# Shaping a nanobody against a Methylomonas DUF4124 protein

The target is a DUF4124 domain-containing protein from Methylomonas. The site is largely helical, with a stretch rich in arginine and glutamate next to a patch of aromatic and aliphatic side chains.

Target sequence: MKPLLYIVAATCVMAIPPAANAAAYKCTVAGKVVYQQSPCAGEGNAVKIDNDTEEKKLNRQMESQEAARRRQELDNMAKGVDRRNAQEINTQMQILENQRQRQEALDFHRRRAEEYRALEEESKIHGSEYMEVWGRNHAEEQEKRANELQ

Starting nanobody (VHH): QVQLQESGGGLVQPGGSLRLSCAASGDIGSLNVVGWYRQAPGHQRELVAVKFDDEPTAYTESVKGRFTISRDNARKMVYLQMNSLKPEDTAVYYCNAIARPPSAPSGRPQTYWGQGTQVTVSS

Computed backbone of the complex, before any changes:
């Protein structure tokens, strides 16, 4: 349904506003232009009088409204793309932060395992079997945690 | 040059208390693992207590509940609070540290020892 034709103009624009008619004649008589509903006596041109001005105005208004809607739709789509790009960047930053934290944890567990291994060795040298086993067990736990993070 | 220096030993009566101190100096970096060992005449040197820069802390069974290892990282100090001392605690007490020198932070940890301080528990 096109709402483009809701107004019916009944008057001639140039001389008298016409009733809303589909056809009218522009007749030239003795150098004067006369608009009438009947055919010209002699030679003349039929000119559609115009509901056209109101119809053209309505059509332009509707086209402008559609253009405004489409413009707003495109603007909304562009804002959606910008939001998606920002979300993608935030996701990548989170991935990089998680990788950094994982590497720090890996380095911690490896360094701690080496410290427990040094304690194990000192305990072995000094004949402390309890602390030798204690150091070994904790070193192995740290090594396991490091391996899980690789 | 790295040095560990103990202090605070001495003669004490049974049931008494002493607090040992150990000052770390030189290019030792962070004290990752610190500990106290002791050696009685005619015995091997034995671990008394060990402490990491976080938990855990461990003690040999004969001193649990009586001795407390602590540390002050800012001053690079290690302490051993010894309470309820027994004649069996008579020994030379050694400070120990396991650390990576700052010049080789990714290298193997190295072990450092103090000169020892005498603790005698006798009436």
């Amino acid at each position: 349904m096109k709402p483009l034709l809701y107004i019916v103009a009944a008057t001639c624009v140039m001389a008298i506003p016409p009733a809303a008619n589909a056809a009218a004649y522009k007749c030239t008589v003795a150098g004067k232009v006369v608009y009438q509903q009947s055919p010209c006596a002699g030679e003349g041109n039929a000119v559609k009088i115009d509901n056209d001005t109101e119809e053209k105005k309505l059509n332009r208004q509707m086209e402008s409204q559609e253009a405004a809607r489409r413009r707003q739709e495109l603007d909304n789509m562009a804002k959606g793309v910008d939001r998606r790009n920002a979300q993608e960047i935030n996701t990548q930053m989170q991935i990089l932060e998680n990788q950094r934290q994982r590497q720090e944890a890996l380095d911690f567990h490896r360094r701690r395992a080496e410290e427990y291994r040094a304690l194990e060795e000192e305990s072995k040298i000094h004949g402390s079997e309890y602390m030798e086993v204690w150091g070994r067990n904790h070193a192995e736990e740290q090594e396991k945690r490091a391996n899980e993070l690789q | 040059q790295v040095q560990l220096q103990e202090s605070g030993g001495g003669l004490v009566q049974p049931g008494g208390s002493l607090r040992l101190s150990c000052a770390a100096s030189g290019d030792i970096g962070s004290l990752n693992v610190v500990g106290w060992y002791r050696q009685a005449p005619g015995h091997q040197r034995e671990l008394v207590a060990v402490k990491f820069d976080d938990e855990p802390t461990a003690y040999t069974e004969s001193v649990k509940g009586r001795f407390t290892i602590s540390r002050d990282n800012a001053r690079k100090m290690v302490y051993l609070q010894m309470n309820s001392l027994k004649p069996e605690d008579t020994a030379v007490y050694y400070c120990n540290a396991i650390a990576r020198p700052p010049s080789a932070p990714s290298g193997r940890p190295q072990t450092y020892w103090g000169q020892g301080t005498q603790v005698t528990v006798s009436s």

Nothing here is measured in a lab: the structures are predicted, and each effect is judged from the modelled interface. Numbering runs sequentially along each chain and follows no antibody scheme. Each mutant is built from and compared with the best design so far, the incumbent.

## CDR1 and CDR3 at the charged helix

The first mutant combines N32Y in CDR1 with R100K in CDR3 and is a poorer predicted binder. In the incumbent, N32 hydrogen-bonds to target E115, while R100 forms salt bridges with target E114 and E115 and a hydrogen bond to the backbone of target R111. The mutant cannot be placed reliably on the target. Disturbing the network around E115 is a plausible cause, but neither substitution can be singled out.

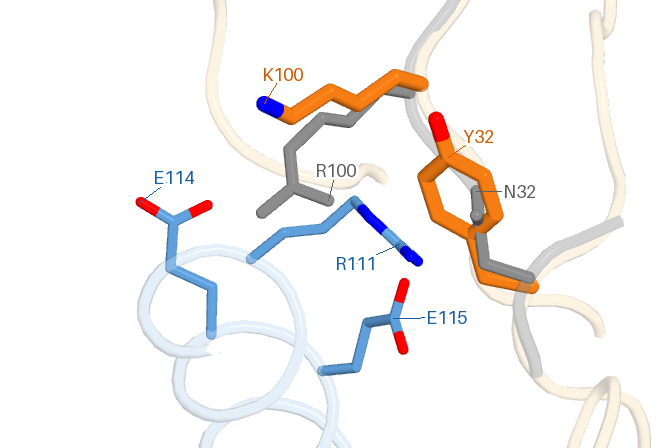
R100K and N32Y beside target R111, E114 and E115, with old side chains in gray, new ones in orange and target residues in blue. The close-ups each come from a single predicted structure, whose polar contacts are dashed; the text counts only contacts that most of the models share.

R100E, P105D and G107N, all in CDR3, also give a poorer predicted binder. The backbone of binder P105 originally hydrogen-bonds to target R111, and G107 grazes target E114. No trustworthy pose shows the new contacts, though acidic side chains near target E114 and E115 could turn attraction into repulsion.

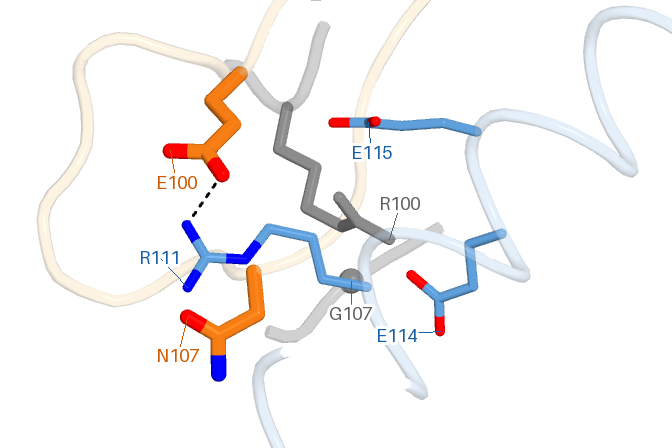
R100E and G107N near target R111, E114 and E115.

## The hydrophobic patch and its charged border

With F52D, A58L and Y59F in CDR2, the nanobody is a poorer predicted binder. Binder F52 starts out against target R112, Y116, L119 and W134. Binder A58 rests on target M131 and W134, and Y59 skims target Y130. The mutant's placement is uncertain. Burying an aspartate in this greasy patch may be costly, but the other substitutions could contribute.

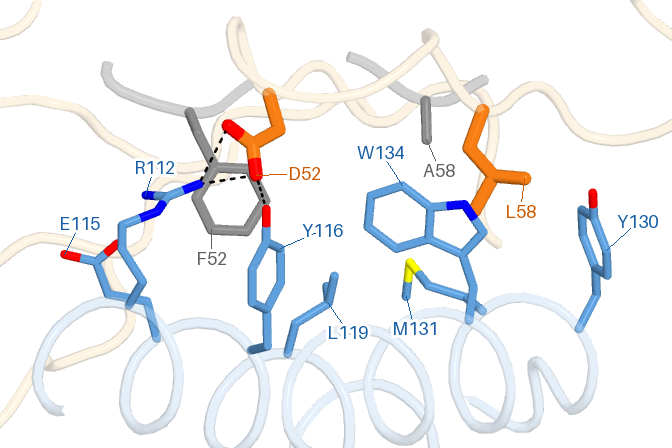
F52D and A58L among target Y116, L119, Y130, M131 and W134.

Next come F52G, Y59R and, in CDR3, T111K, which yield a comparable predicted binder. Glycine gives up nearly all of the ring's packing, and R59 only brushes target Y130 and M131. Binder K111 replaces a hydrogen bond to target E122 with a salt bridge. Elsewhere, CDR1 gains contacts with target R112 and Y116, while binder D54 loses target R112 and framework R45 and W113 leave target H126. Gains may offset losses, and the incumbent stays.

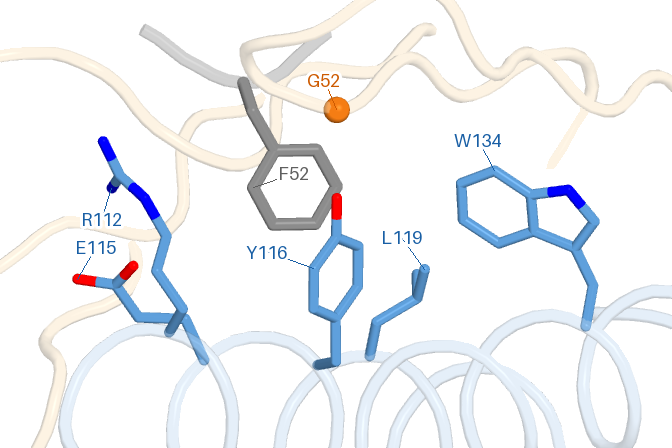
F52G facing target R112, Y116, L119 and W134.

Pairing V33S in CDR1 with S106A in CDR3 makes a poorer predicted binder. Binder V33 lies against target E115 in the incumbent, whereas S106 hardly reaches target R111. Losing the valine's nonpolar bulk could matter, but there is no dependable pose to check this against.

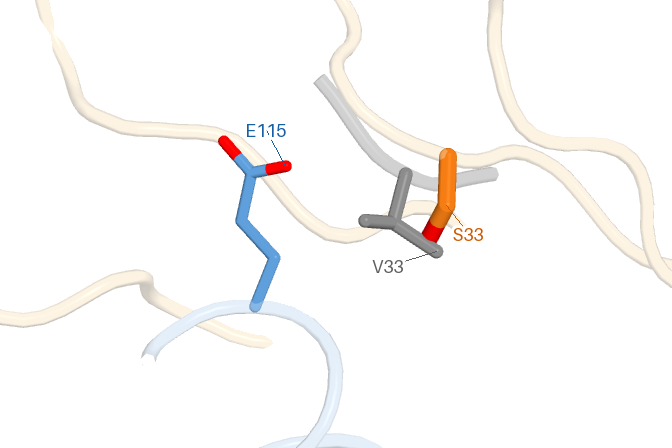
V33S next to target E115.

P109A alone produces a poorer predicted binder. This CDR3 proline sits against target E114, and the alanine version has no convincing placement. Since proline restricts the backbone, it may hold the loop in shape as well as supplying contact surface.

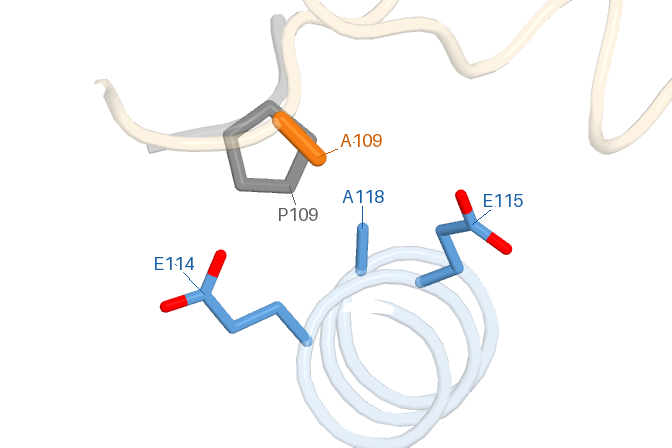
P109A with target E114, E115 and A118.

F52L is about as good a predicted binder as the incumbent. Leucine keeps contact with target R112 and Y116 but gives up L119 and W134, and binder V50 picks up the contact with W134. An aromatic ring therefore seems dispensable at position 52. The substitution is not carried forward.

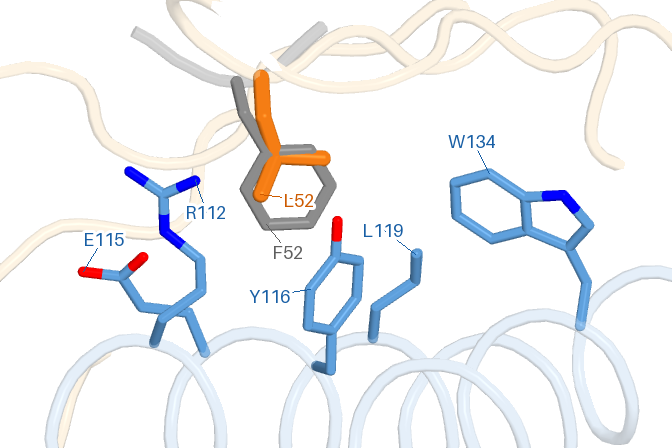
F52L amid target R112, Y116, L119 and W134.

Together, N32Q, D53V and P105A leave the design neither a better nor a poorer predicted binder. Binder Q32 still touches target E115, but without the hydrogen bond. V53 cannot keep the salt bridge to target R112, and A105 loses the backbone hydrogen bond to target R111. The contacts do not explain why these losses cost so little. The starting design remains the incumbent.

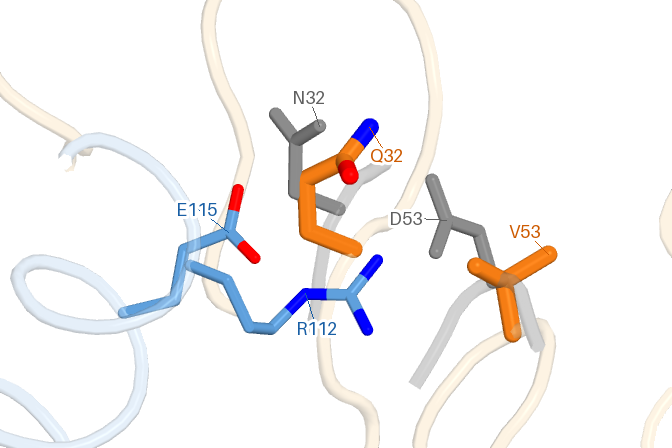
N32Q and D53V near target R112 and E115.

## From the glutamate pair to the CDR2 face

R100W, on its own, gives a better predicted binder. The arginine pairs with target E114 and E115 but also puts a positive charge close to target R111. Tryptophan lies against all of these residues and hydrogen-bonds to E115, so a broad, neutral ring may suit this mixed-charge surface better. Binder E55 also gains a salt bridge to target R112, although the hydrogen bonds from binder P105 to target R111 and from binder T111 to target E122 disappear. This mutant becomes the incumbent.

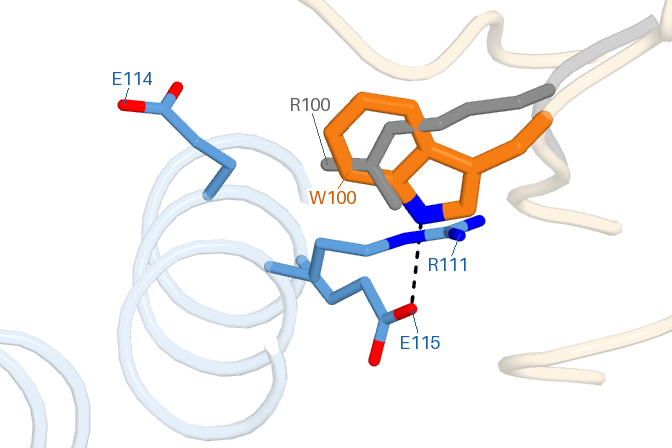
R100W against target R111, E114 and E115.

Adding E55W and A58Y in CDR2 makes a better predicted binder again. Position 55 trades its salt bridge with target R112 for packing against target W134 and H138 and a hydrogen bond to target Y116. Where A58 touched target W134, Y58 lies on target Y130 and M131. Binder L47 also reaches target S128, and F52 shifts from target R112 to M131. Fuller coverage of the aromatic patch probably helps, though the credit belongs to the pair. Both are kept.

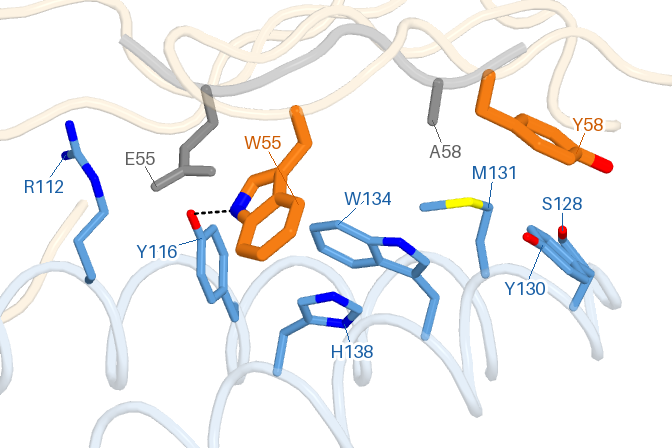
E55W and A58Y with target Y116, Y130, M131, W134 and H138.

The mutant carrying D54N and G107A is a far poorer predicted binder. Neutral N54 loses the aspartate's salt bridge and scarcely meets target R112, while binder position 107 has no lasting target contact before or after. Binder N32, L47 and F52 also lose packing against target R112, S128 and M131, respectively. The missing charge is one possible cause, and a CDR3 backbone that needs glycine is another.

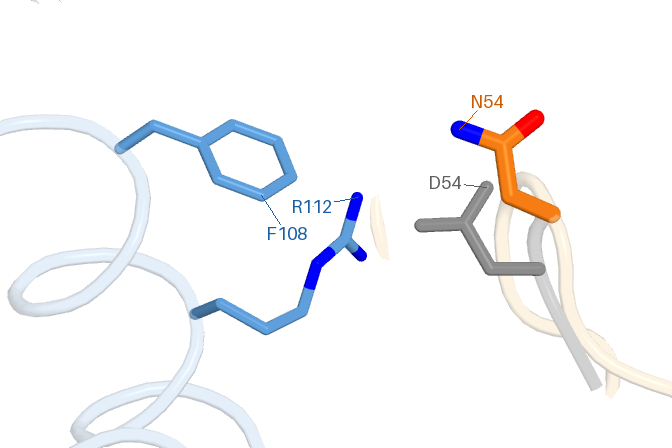
D54N near target F108 and R112.

## CDR2 and CDR3 across the site

A better predicted binder emerges from F52M, T57P and T111S. Binder M52 keeps target M131 and W134 while releasing Y116 and L119. P57, like the threonine before it, makes no stable contact, so any effect may come through loop shape. Binder S111 restores a hydrogen bond to target E122.

Nearby, binder D53 settles against target R112 and hydrogen-bonds to target Y116 as W55 loses that bond, though D53 also approaches the like-charged target E115. Binder D54 loses its salt bridge to R112, so that bridge is not essential in every setting. All three substitutions pass into the new incumbent, with their separate effects unresolved.

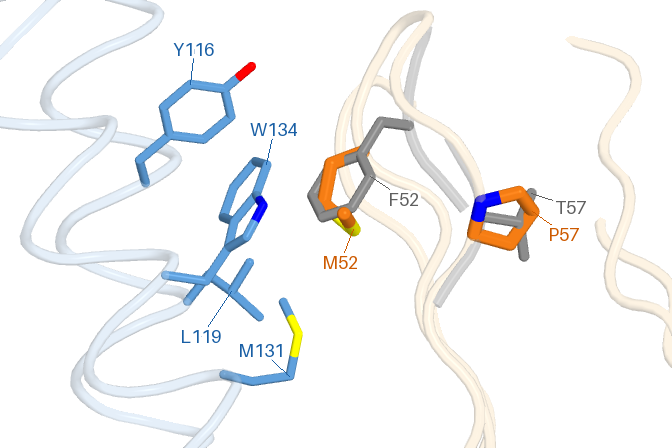
F52M and T57P with target Y116, L119, M131 and W134.

V50I, Y58N and W100K turn this incumbent into a much poorer predicted binder. Binder I50 keeps target L119 and adds M131, but N58 loses target Y130, and K100 holds none of the tryptophan's contacts with target R111, E114 and E115. CDR1 loosens too, with N32 losing its hydrogen bond to target E115 and V33 leaving target Y116 and L119. Removing large rings from both ends of the site likely outweighs the added packing.

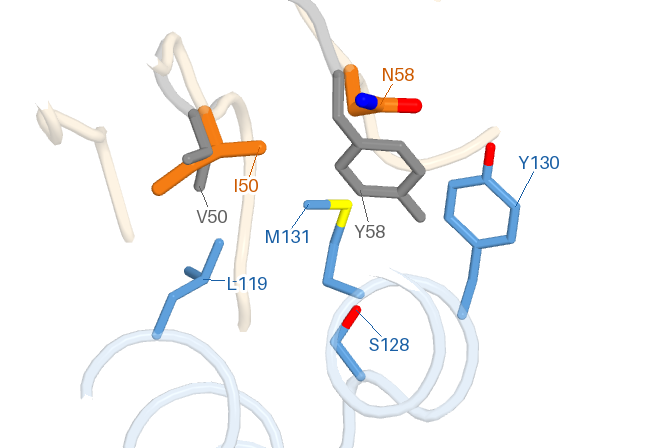
Y58N and V50I beside target L119, S128, Y130 and M131.

The single substitution S111Y results in a far poorer predicted binder. Serine fits against target E122 and hydrogen-bonds to it, whereas the tyrosine mutant cannot be positioned with confidence. Threonine and flexible lysine are both accommodated here in earlier designs, which suggests that the trouble is the ring's rigid bulk.

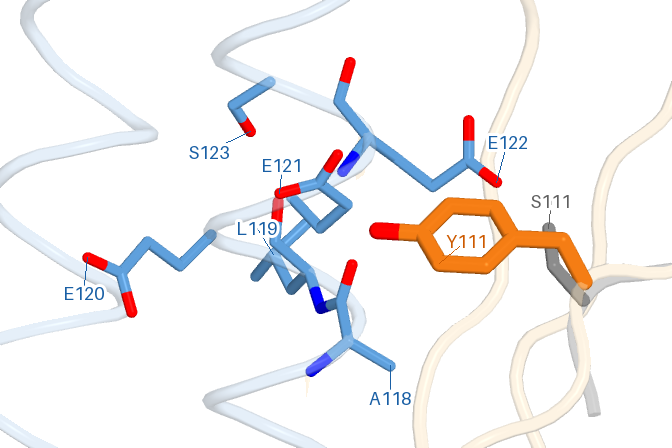
S111Y laid onto the incumbent's pose, near target A118, L119 and E122.

Y58K, also tested alone, is a much poorer predicted binder. Tyrosine covers target Y130 and M131, whereas lysine lies along M131 and W134. Neighboring contacts rearrange, with binder V50 leaving target L119 and M52 leaving target M131. Like alanine and asparagine, lysine fails to pack against target Y130, which supports the inference that this ring contact matters.

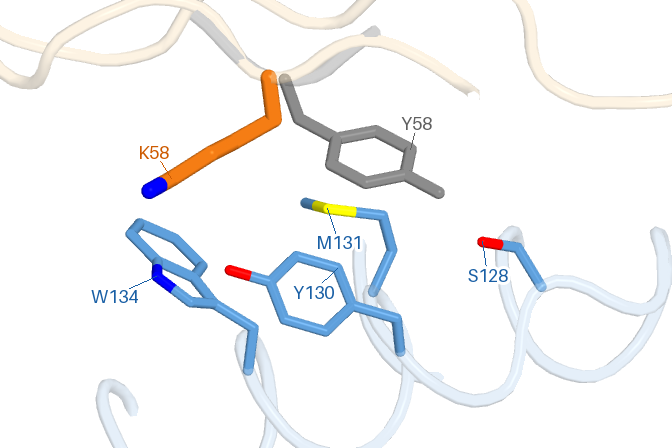
Y58K with target S128, Y130, M131 and W134.

## The whole interface

The best design carries F52M, E55W, T57P, A58Y, R100W and T111S. It is a far better predicted binder than the start, although its modelled interface is only moderately confident.

Final sequence: QVQLQESGGGLVQPGGSLRLSCAASGDIGSLNVVGWYRQAPGHQRELVAVKMDDWPPYYTESVKGRFTISRDNARKMVYLQMNSLKPEDTAVYYCNAIAWPPSAPSGRPQSYWGQGTQVTVSS

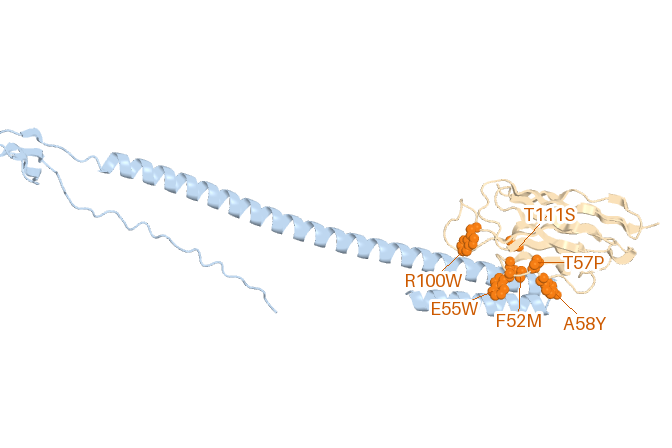
The final complex, with the target in pale blue, the binder in pale orange and side chains that differ from the start as orange spheres.

The predictions favor large aromatic side chains at both ends of this site: binder W100 across target R111, E114 and E115, and binder Y58 on target Y130 and M131. Single substitutions support both. Binder W55 on target W134 and H138 fits the pattern, but is never tested alone. Between them, binder V33, V50 and I98 cover target L119, and position 52 accepts methionine, phenylalanine or leucine.

Around this core, the favored design has a small hydroxyl side chain at binder position 111 for target E122, aspartates in CDR2 near target R112, and framework Y37, R45 and W113 against target H126. The predictions argue against lysine at 58, tyrosine at 111 and replacing P109 with alanine. Less certainly, because the evidence comes from combined substitutions, they also discourage lysine or glutamate at 100, aspartate at 52, and changing D54 and G107 together.